# Mutating a nanobody against an HPP family protein

The target is an HPP family protein from Alcanivoracaceae, possibly a single domain of it.

Target sequence: MKRIPAISALMTPFPWHLEASGTVAQARTLMMRQGIHHLPVTDSEHQVIGLVTLAALPDTPDALVDWVETVPCVDAHMRADQVLEMMAESHQSVVVIVHHDRLAGIFTWTDVCERFADHLREPFLPPDGDDAA

Starting nanobody, numbered sequentially along the chain: QVQLQESGGGLVQAGGSLRLSCAASGTIFSIIYSGWYRQAPGKEREFVATIGRDGDTLYADSVKGRFTISRDNAKNTVYLQMNSLKPEDTAVYYCAVDLNEEDDNPVMAGYWGQGTQVTVSS

Predicted structure:
Amino acid sequence: MKRIPAISALMTPFPWHLEASGTVAQARTLMMRQGIHHLPVTDSEHQVIGLVTLAALPDTPDALVDWVETVPCVDAHMRADQVLEMMAESHQSVVVIVHHDRLAGIFTWTDVCERFADHLREPFLPPDGDDAA
Amino acid sequence: QVQLQESGGGLVQAGGSLRLSCAASGTIFSIIYSGWYRQAPGKEREFVATIGRDGDTLYADSVKGRFTISRDNAKNTVYLQMNSLKPEDTAVYYCAVDLNEEDDNPVMAGYWGQGTQVTVSS
């Protein structure tokens, strides 16, 4: 029987993130250095508070917590097709993945595009759809 | 810089035990959140266990009751005690940590070990 994978199989696991006690400058520096556009923000117990997006963050000395946006969170065991459907229906370009309310991963429209491109190439050449480290 | 060194893997018979260690070194004020993940050949990476700031733990259902995560903050080391091992526990085990390097700096994440092989023979 063909199984639809859980979102944990497709997500970027244990992503770069920052505690809410940080600053916008720290978040921008981390995102630019690591080449990422979305950064989960957590409390001191690794629970997700929300997300910041690099394009939306000005160059400012402000506290990071003032710029955090609410983000959809889904459980790591949720079926990937259900997550994709939710993202499409709600026009969400990013979801944060949690396991028992703690940060587990991130999944973005960029991930969708990369996975689909790899899928289209699979019969011809070895695809590269590996997770980020 | 921060480096993670994993140890304790190896070959063990079903029903046996292993204790994995993950020692963090470098510029570390404290380790805040730590976890173990595993990947078997041809399988997806799987969450195993985590331990948080206050010592609270979380386990995957497949290992609950058999594995125990713990830490020694004085040594910046995280442990995974694996008892009653089964062949399906065979995998490369990776440790991951969140830490801060200075007292009042925000937690920085993304530090991973290189992995240690655990092989459970039947």
């Amino acid at each position: 029987m063909k199984r639809i994978p859980a979102i944990s199989a497709l997500m970027t696991p244990f992503p770069w993130h920052l505690e809410a006690s940080g600053t916008v400058a720290q978040a921008r520096t981390l995102m630019m250095r690591q080449g990422i556009h979305h950064l989960p923000v957590t409390d001191s117990e690794h629970q997700v508070i929300g997300l910041v997006t690099l394009a939306a963050l000005p160059d400012t000395p402000d506290a990071l917590v003032d710029w955090v946006e609410t983000v959809p969170c889904v459980d790591a065991h949720m079926r990937a097709d259900q997550v994709l459907e939710m993202m499409a229906e709600s026009h969400q370009s990013v979801v944060v993945i949690v396991h028992h309310d703690r940060l587990a991963g991130i999944f973005t429209w960029t991930d969708v595009c990369e996975r689909f491109a790899d899928h289209l190439r699979e019969p011809f050449l070895p695809p590269d759809g590996d997770d980020a480290a | 810089q921060v480096q993670l060194q994993e140890s304790g893997g190896g070959l063990v018979q079903a029903g046996g035990s292993l204790r994995l260690s993950c020692a963090a070194s470098g510029t570390i004020f404290s380790i805040i959140y730590s976890g173990w993940y595993r990947q078997a050949p041809g399988k997806e990476r799987e969450f195993v266990a985590t331990i948080g700031r206050d010592g609270d733990t979380l386990y995957a259902d497949s290992v609950k009751g058999r594995f125990t995560i713990s830490r020694d903050n004085a040594k910046n080391t995280v442990y995974l005690q694996m008892n009653s091992l089964k062949p399906e526990d065979t995998a490369v085990y990776y440790c991951a940590v969140d830490l801060n390097e200075e007292d009042d700096n925000p937690v920085m994440a993304g530090y991973w070990g290189q992995g240690t092989q655990v092989t459970v023979s039947s």

All structures and binding effects described here are computed predictions, not measurements.

## 1. N100K

The binder's N100, in CDR3, makes no lasting contact with the target. Changing it to lysine is predicted to improve binding, and this variant becomes the reference. K100 forms a salt bridge with target E19, probably because its long, positive side chain reaches a carboxylate that asparagine cannot.

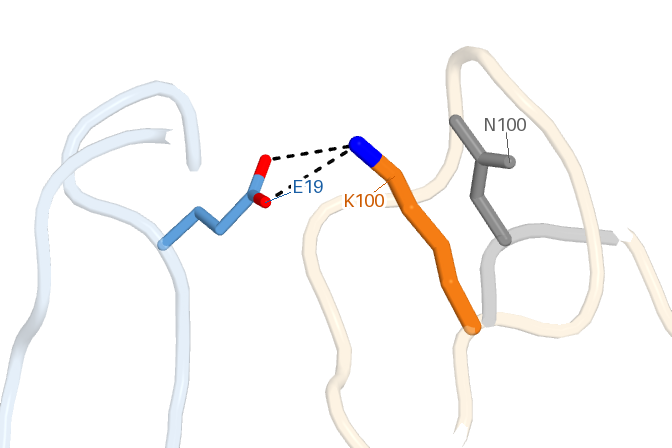
N100K beside target E19, with the old side chain gray, the new one orange and target residues blue. Throughout, dashed lines are the polar contacts of just the one model drawn; the discussion ignores those that don't recur across predictions.

## 2. G35F

G35, in CDR1, only grazes target F14. With phenylalanine here, the variant is inferior by the score. No reliable pose emerges, so crowding by the new ring is only a possible explanation.

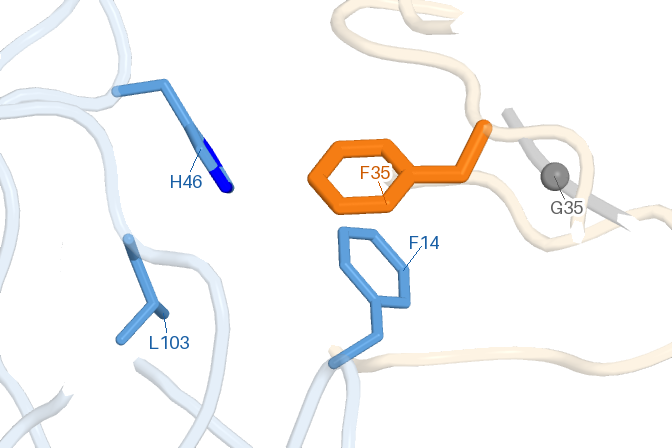
G35F with target F14, H46 and L103.

## 3. D54V

In the reference, D54 of CDR2 forms a salt bridge with target R102. Valine leaves predicted binding about the same and is not kept. V54 just brushes target E45, while binder D56 takes up the bridge to R102, which may offset the loss.

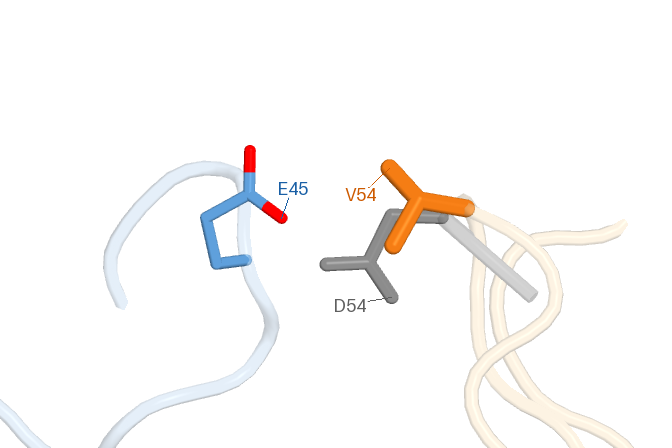
D54V near target E45, with the old binder laid onto the new pose.

## 4. P106R

P106, in CDR3, rests against target G22 and Q26 and makes a backbone-to-backbone hydrogen bond with E19. Arginine is predicted to impair binding. The variant has no trustworthy pose; the compact, rigid proline may help shape the loop for this surface.

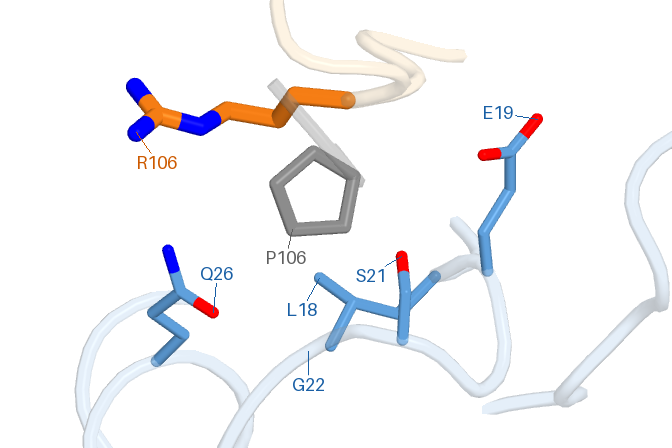
P106R, laid onto the earlier design's pose, with target L18, E19, S21, G22 and Q26.

## 5. M108T

M108 of CDR3 packs against target H17 and E19, and its backbone hydrogen-bonds to that of H17. The threonine variant is level with the reference by the score and is set aside. T108 keeps the backbone bond and packing at H17 and adds another hydrogen bond there, perhaps balancing the lost contact with E19.

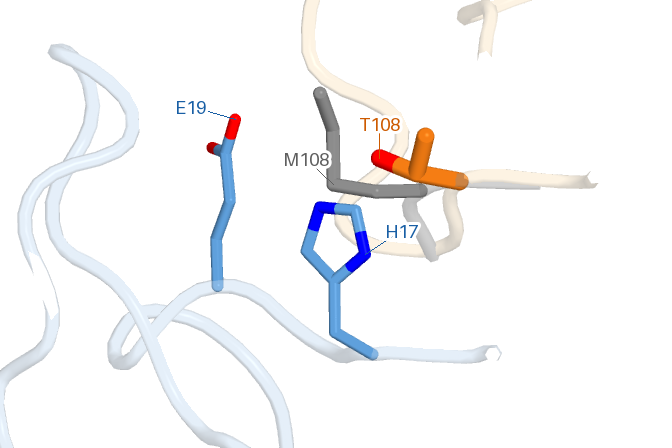
M108T with target H17 and E19.

## 6. G52Y

G52, in CDR2, has no stable contact with the target. Tyrosine is predicted to improve binding greatly, giving a new reference.

Y52 lies against target H46, H99 and R102 and hydrogen-bonds to the backbone of L103. The pose shifts: binder Y33 gains contact with H46, and framework F47 with target S8 and M11. Tyrosine probably suits this site because its ring fills vacant space among histidine and arginine side chains while its hydroxyl can reach a backbone partner.

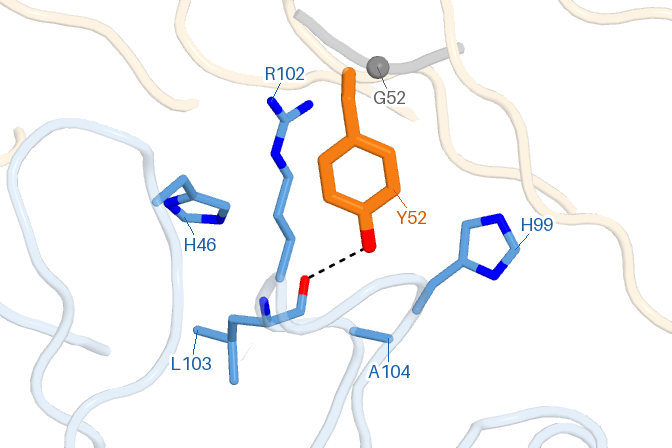
G52Y with target H46, H99, R102, L103 and A104.

## 7. I32N+G110P

I32 of CDR1 packs against target H46, while G110 of CDR3 has no consistent partner. The double mutant is superior by the score and becomes the reference.

N32 only skims target S44 and H46, whereas P110 packs against F14. Binder V107 also gains a backbone hydrogen bond with target E19. Proline may both cover the aromatic ring and stiffen CDR3, but the gain cannot be assigned to either mutation alone.

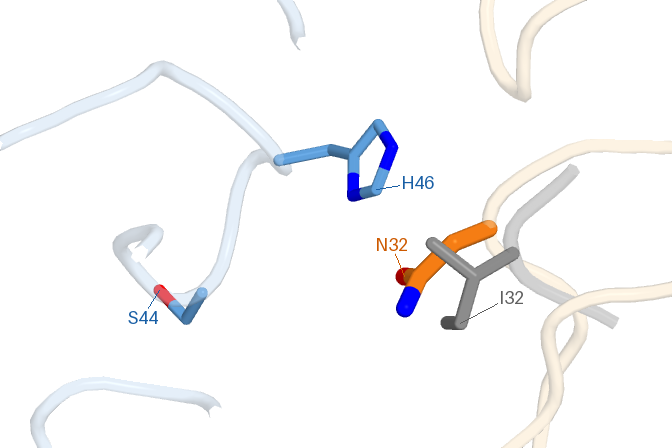
I32N, one of the two mutations, with target S44 and H46.

## 8. D98Y

D98, in CDR3, hydrogen-bonds to target H17. Tyrosine makes little difference to predicted binding, so aspartate stays. Y98 packs against target F14, P15 and H17 and hydrogen-bonds to the backbone of F14 and P15. However, binder Y52 loses H46 and V107 loses its backbone bond to E19, so gains and losses may cancel.

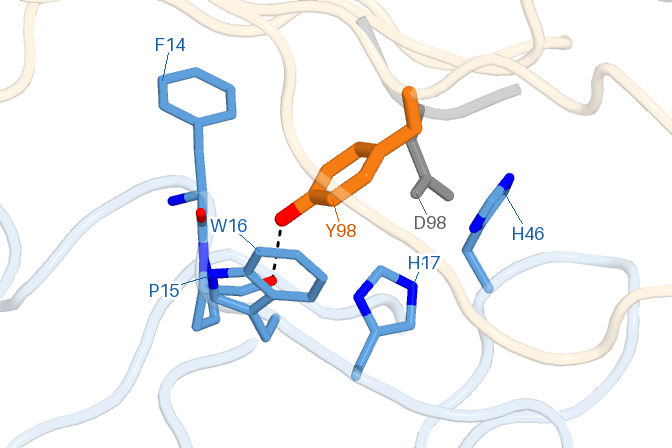
D98Y with target F14, P15, W16, H17 and H46.

## 9. P110M

The binder's P110 sits against target F14. By the score, methionine is about equivalent, and the reference is unchanged. M110 touches F14, W16 and H17, while binder V107 trades E19 for other partners. Either nonpolar side chain seems adequate on this aromatic patch.

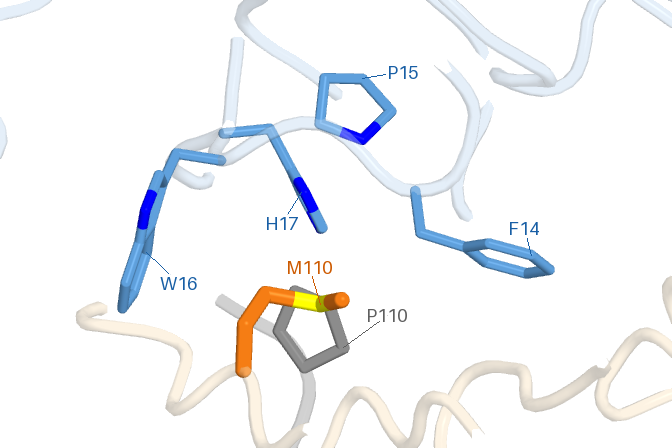
P110M with target F14, P15, W16 and H17.

## 10. L58W

L58, in CDR2, packs against target A76, H77 and H99. Predicted binding hardly changes with tryptophan, which is not carried forward. W58 keeps those partners, adds S8 and A104, and hydrogen-bonds to H77. The pose shifts and binder F47 loses target M11 and P13, which may be the price of fitting the larger ring.

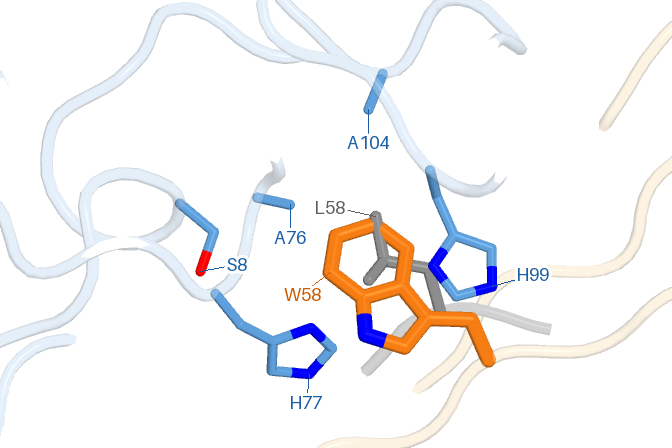
L58W with target S8, A76, H77, H99 and A104.

## 11. G35L

This mutation puts leucine at binder G35, which lightly touches target F14. It is predicted to impair binding. L35 does pack against F14, but framework Y37 and F47 both lose that ring. The new side chain appears to compete with existing contacts.

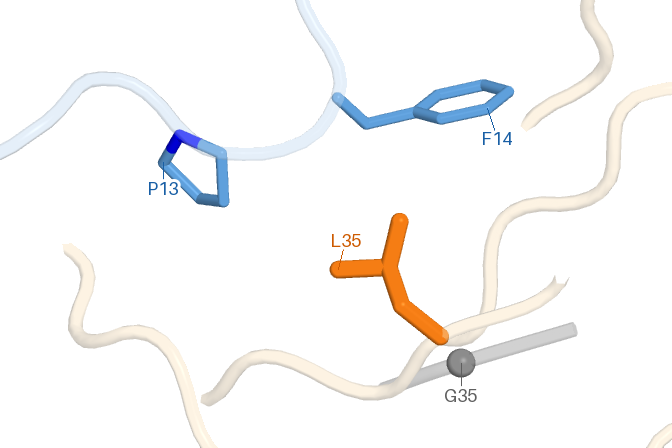
G35L with target P13 and F14.

## 12. G35S

Serine adds only a small polar side chain at G35, at the edge of target F14. The variant is far inferior by the score. S35 contacts F14, and binder F47 loses target M11 and P13. Bulk alone cannot explain why serine fares worse than leucine or phenylalanine. A hydroxyl may be poorly accommodated here, but the contacts do not account for so large a drop.

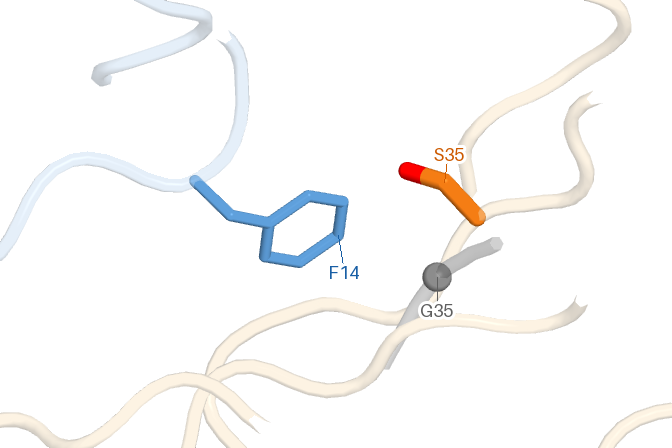
G35S with target F14.

## 13. R53Y

R53 of CDR2 has only a glancing contact with target S44 in the reference. Tyrosine is predicted to leave binding much as it is, and arginine remains. In a shifted pose, Y53 packs against target H46 while binder Y33 loses it, apparently swapping one aromatic contact for another.

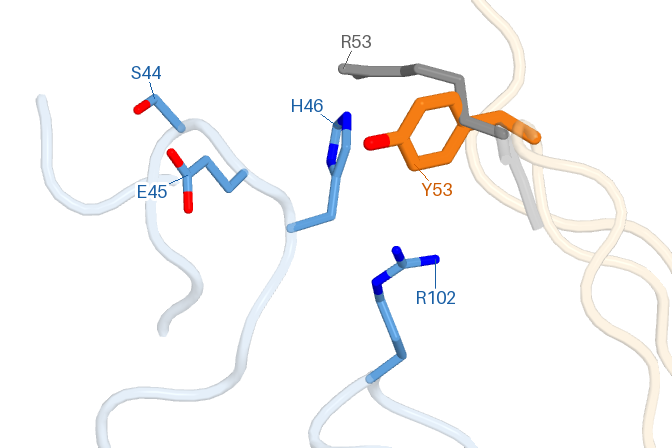
R53Y with target S44, E45, H46 and R102.

## 14. Y33W+L58F

Y33 of CDR1 lies against target F14 and H46, and L58 against A76, H77 and H99. Together, the mutations are predicted to impair binding severely.

Both new rings keep the old partners, and F58 adds target S8. Elsewhere, binder Y52 loses H46 and V107 loses its backbone bond to E19, but similar losses were tolerated with D98Y, so they explain little. Since position 58 accepts tryptophan, W33 is the likelier cause, although neither mutation is tested alone.

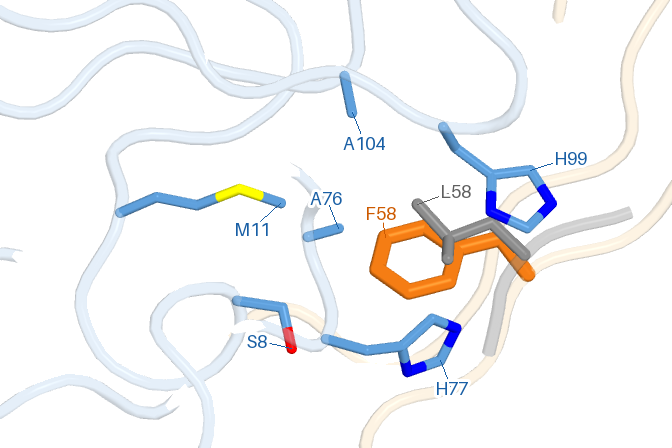
L58F, one of the two mutations, with target S8, M11, A76, H77, H99 and A104.

## 15. G35R+A96H

Both binder positions face target F14: G35 grazes it, and A96 of CDR3 packs against it. This pair is inferior by the score, by a wide margin. R35 hydrogen-bonds to the backbone of target A104, H96 finds no steady partner, and binder Y33 and Y37 lose F14. Larger, polar side chains probably disrupt the ring's hydrophobic surroundings, though their separate effects are unknown.

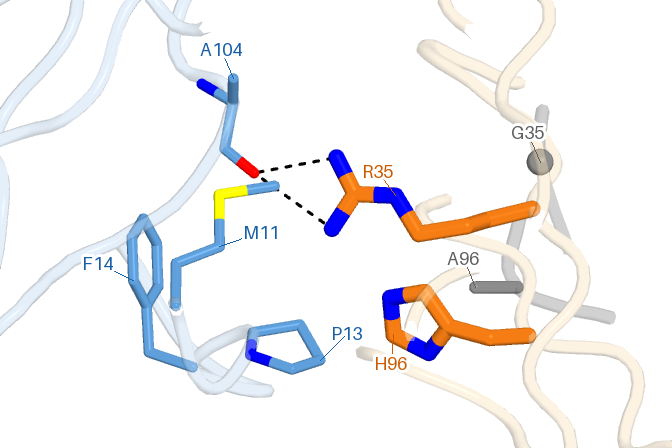
G35R+A96H with target M11, P13, F14 and A104.

## 16. G35R+A109P

Here arginine replaces G35, beside target F14, and proline replaces A109 of CDR3, which packs against target W16. The combination is predicted to impair binding greatly. P109 keeps W16 and R35 touches F14, but the pose shifts, with binder Y37 losing F14 and R45 losing P13. The other results at position 35 point toward arginine as the cause, without clearing proline.

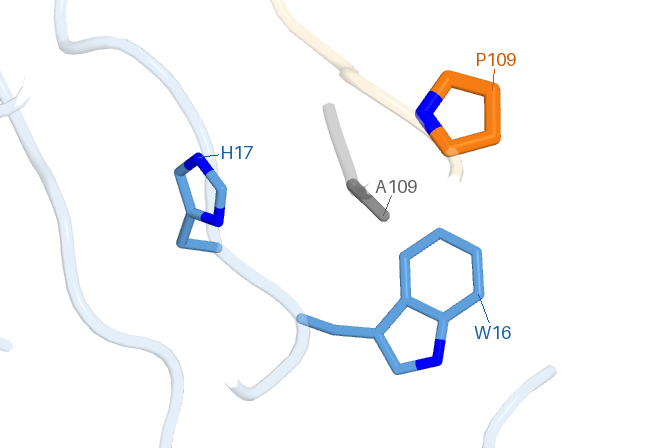
A109P, one of the two mutations, with target W16 and H17.

## 17. V107P

V107, in CDR3, packs against target E19 and shares a backbone hydrogen bond with it. Proline is roughly neutral by the score and is not adopted. P107 keeps the packing but loses the bond, as expected for a residue with no backbone NH. That bond therefore seems dispensable.

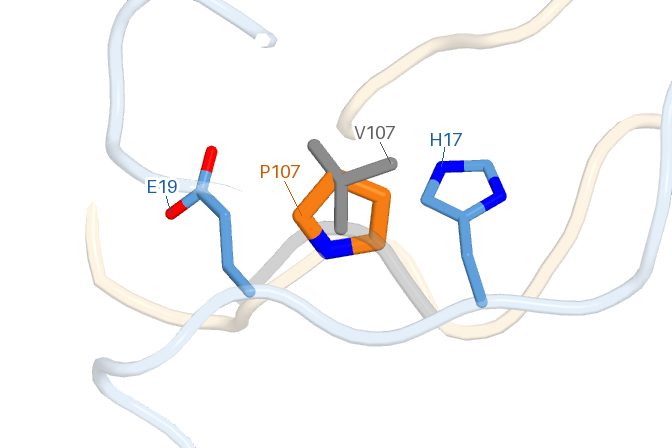
V107P with target H17 and E19.

## The resulting design

The best design is variant 7, which carries I32N+G52Y+N100K+G110P. It is far superior to the start by the score, and its interface is modelled with confidence.

Final sequence: QVQLQESGGGLVQAGGSLRLSCAASGTIFSINYSGWYRQAPGKEREFVATIYRDGDTLYADSVKGRFTISRDNAKNTVYLQMNSLKPEDTAVYYCAVDLKEEDDNPVMAPYWGQGTQVTVSS

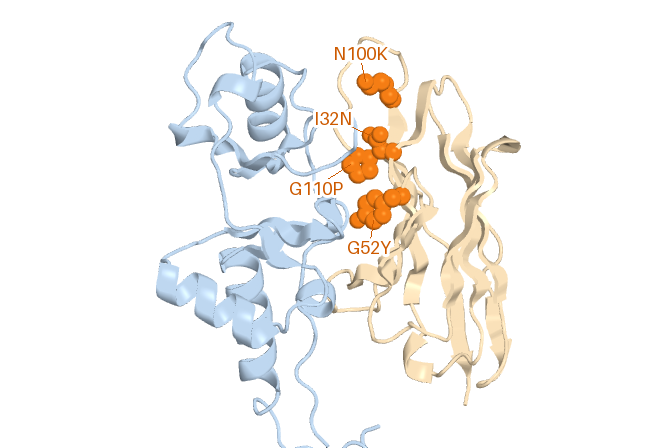
The whole final complex, with the target pale blue, the binder pale orange and side chains that differ from the start as orange spheres.

## What the target wants from a binder

The predictions favor a close-fitting, mostly nonpolar enclosure for target F14, formed by binder Y33, Y37, F47, A96 and P110. Position 35 is best left as glycine, since every variant that adds a side chain there scores worse. Proline and methionine serve about equally at 110.

They also favor tyrosine at binder position 52, the clearest single gain, packed among target H46, H99 and R102 and bonded to the L103 backbone. Nearby, binder D54 and D56 complement the charge of R102, although D54 is replaceable, and leucine suffices at 58.

In CDR3, the preference is for a positive side chain at 100 to meet target E19, with proline retained at 106 and the following residues running along target W16 to E19.

The changes to avoid are filling position 35, placing arginine at 106, and combining Y33W with L58F. Larger rings at 53, 58 or 98 bring no predicted advantage on their own, probably because their new contacts come at the expense of existing ones.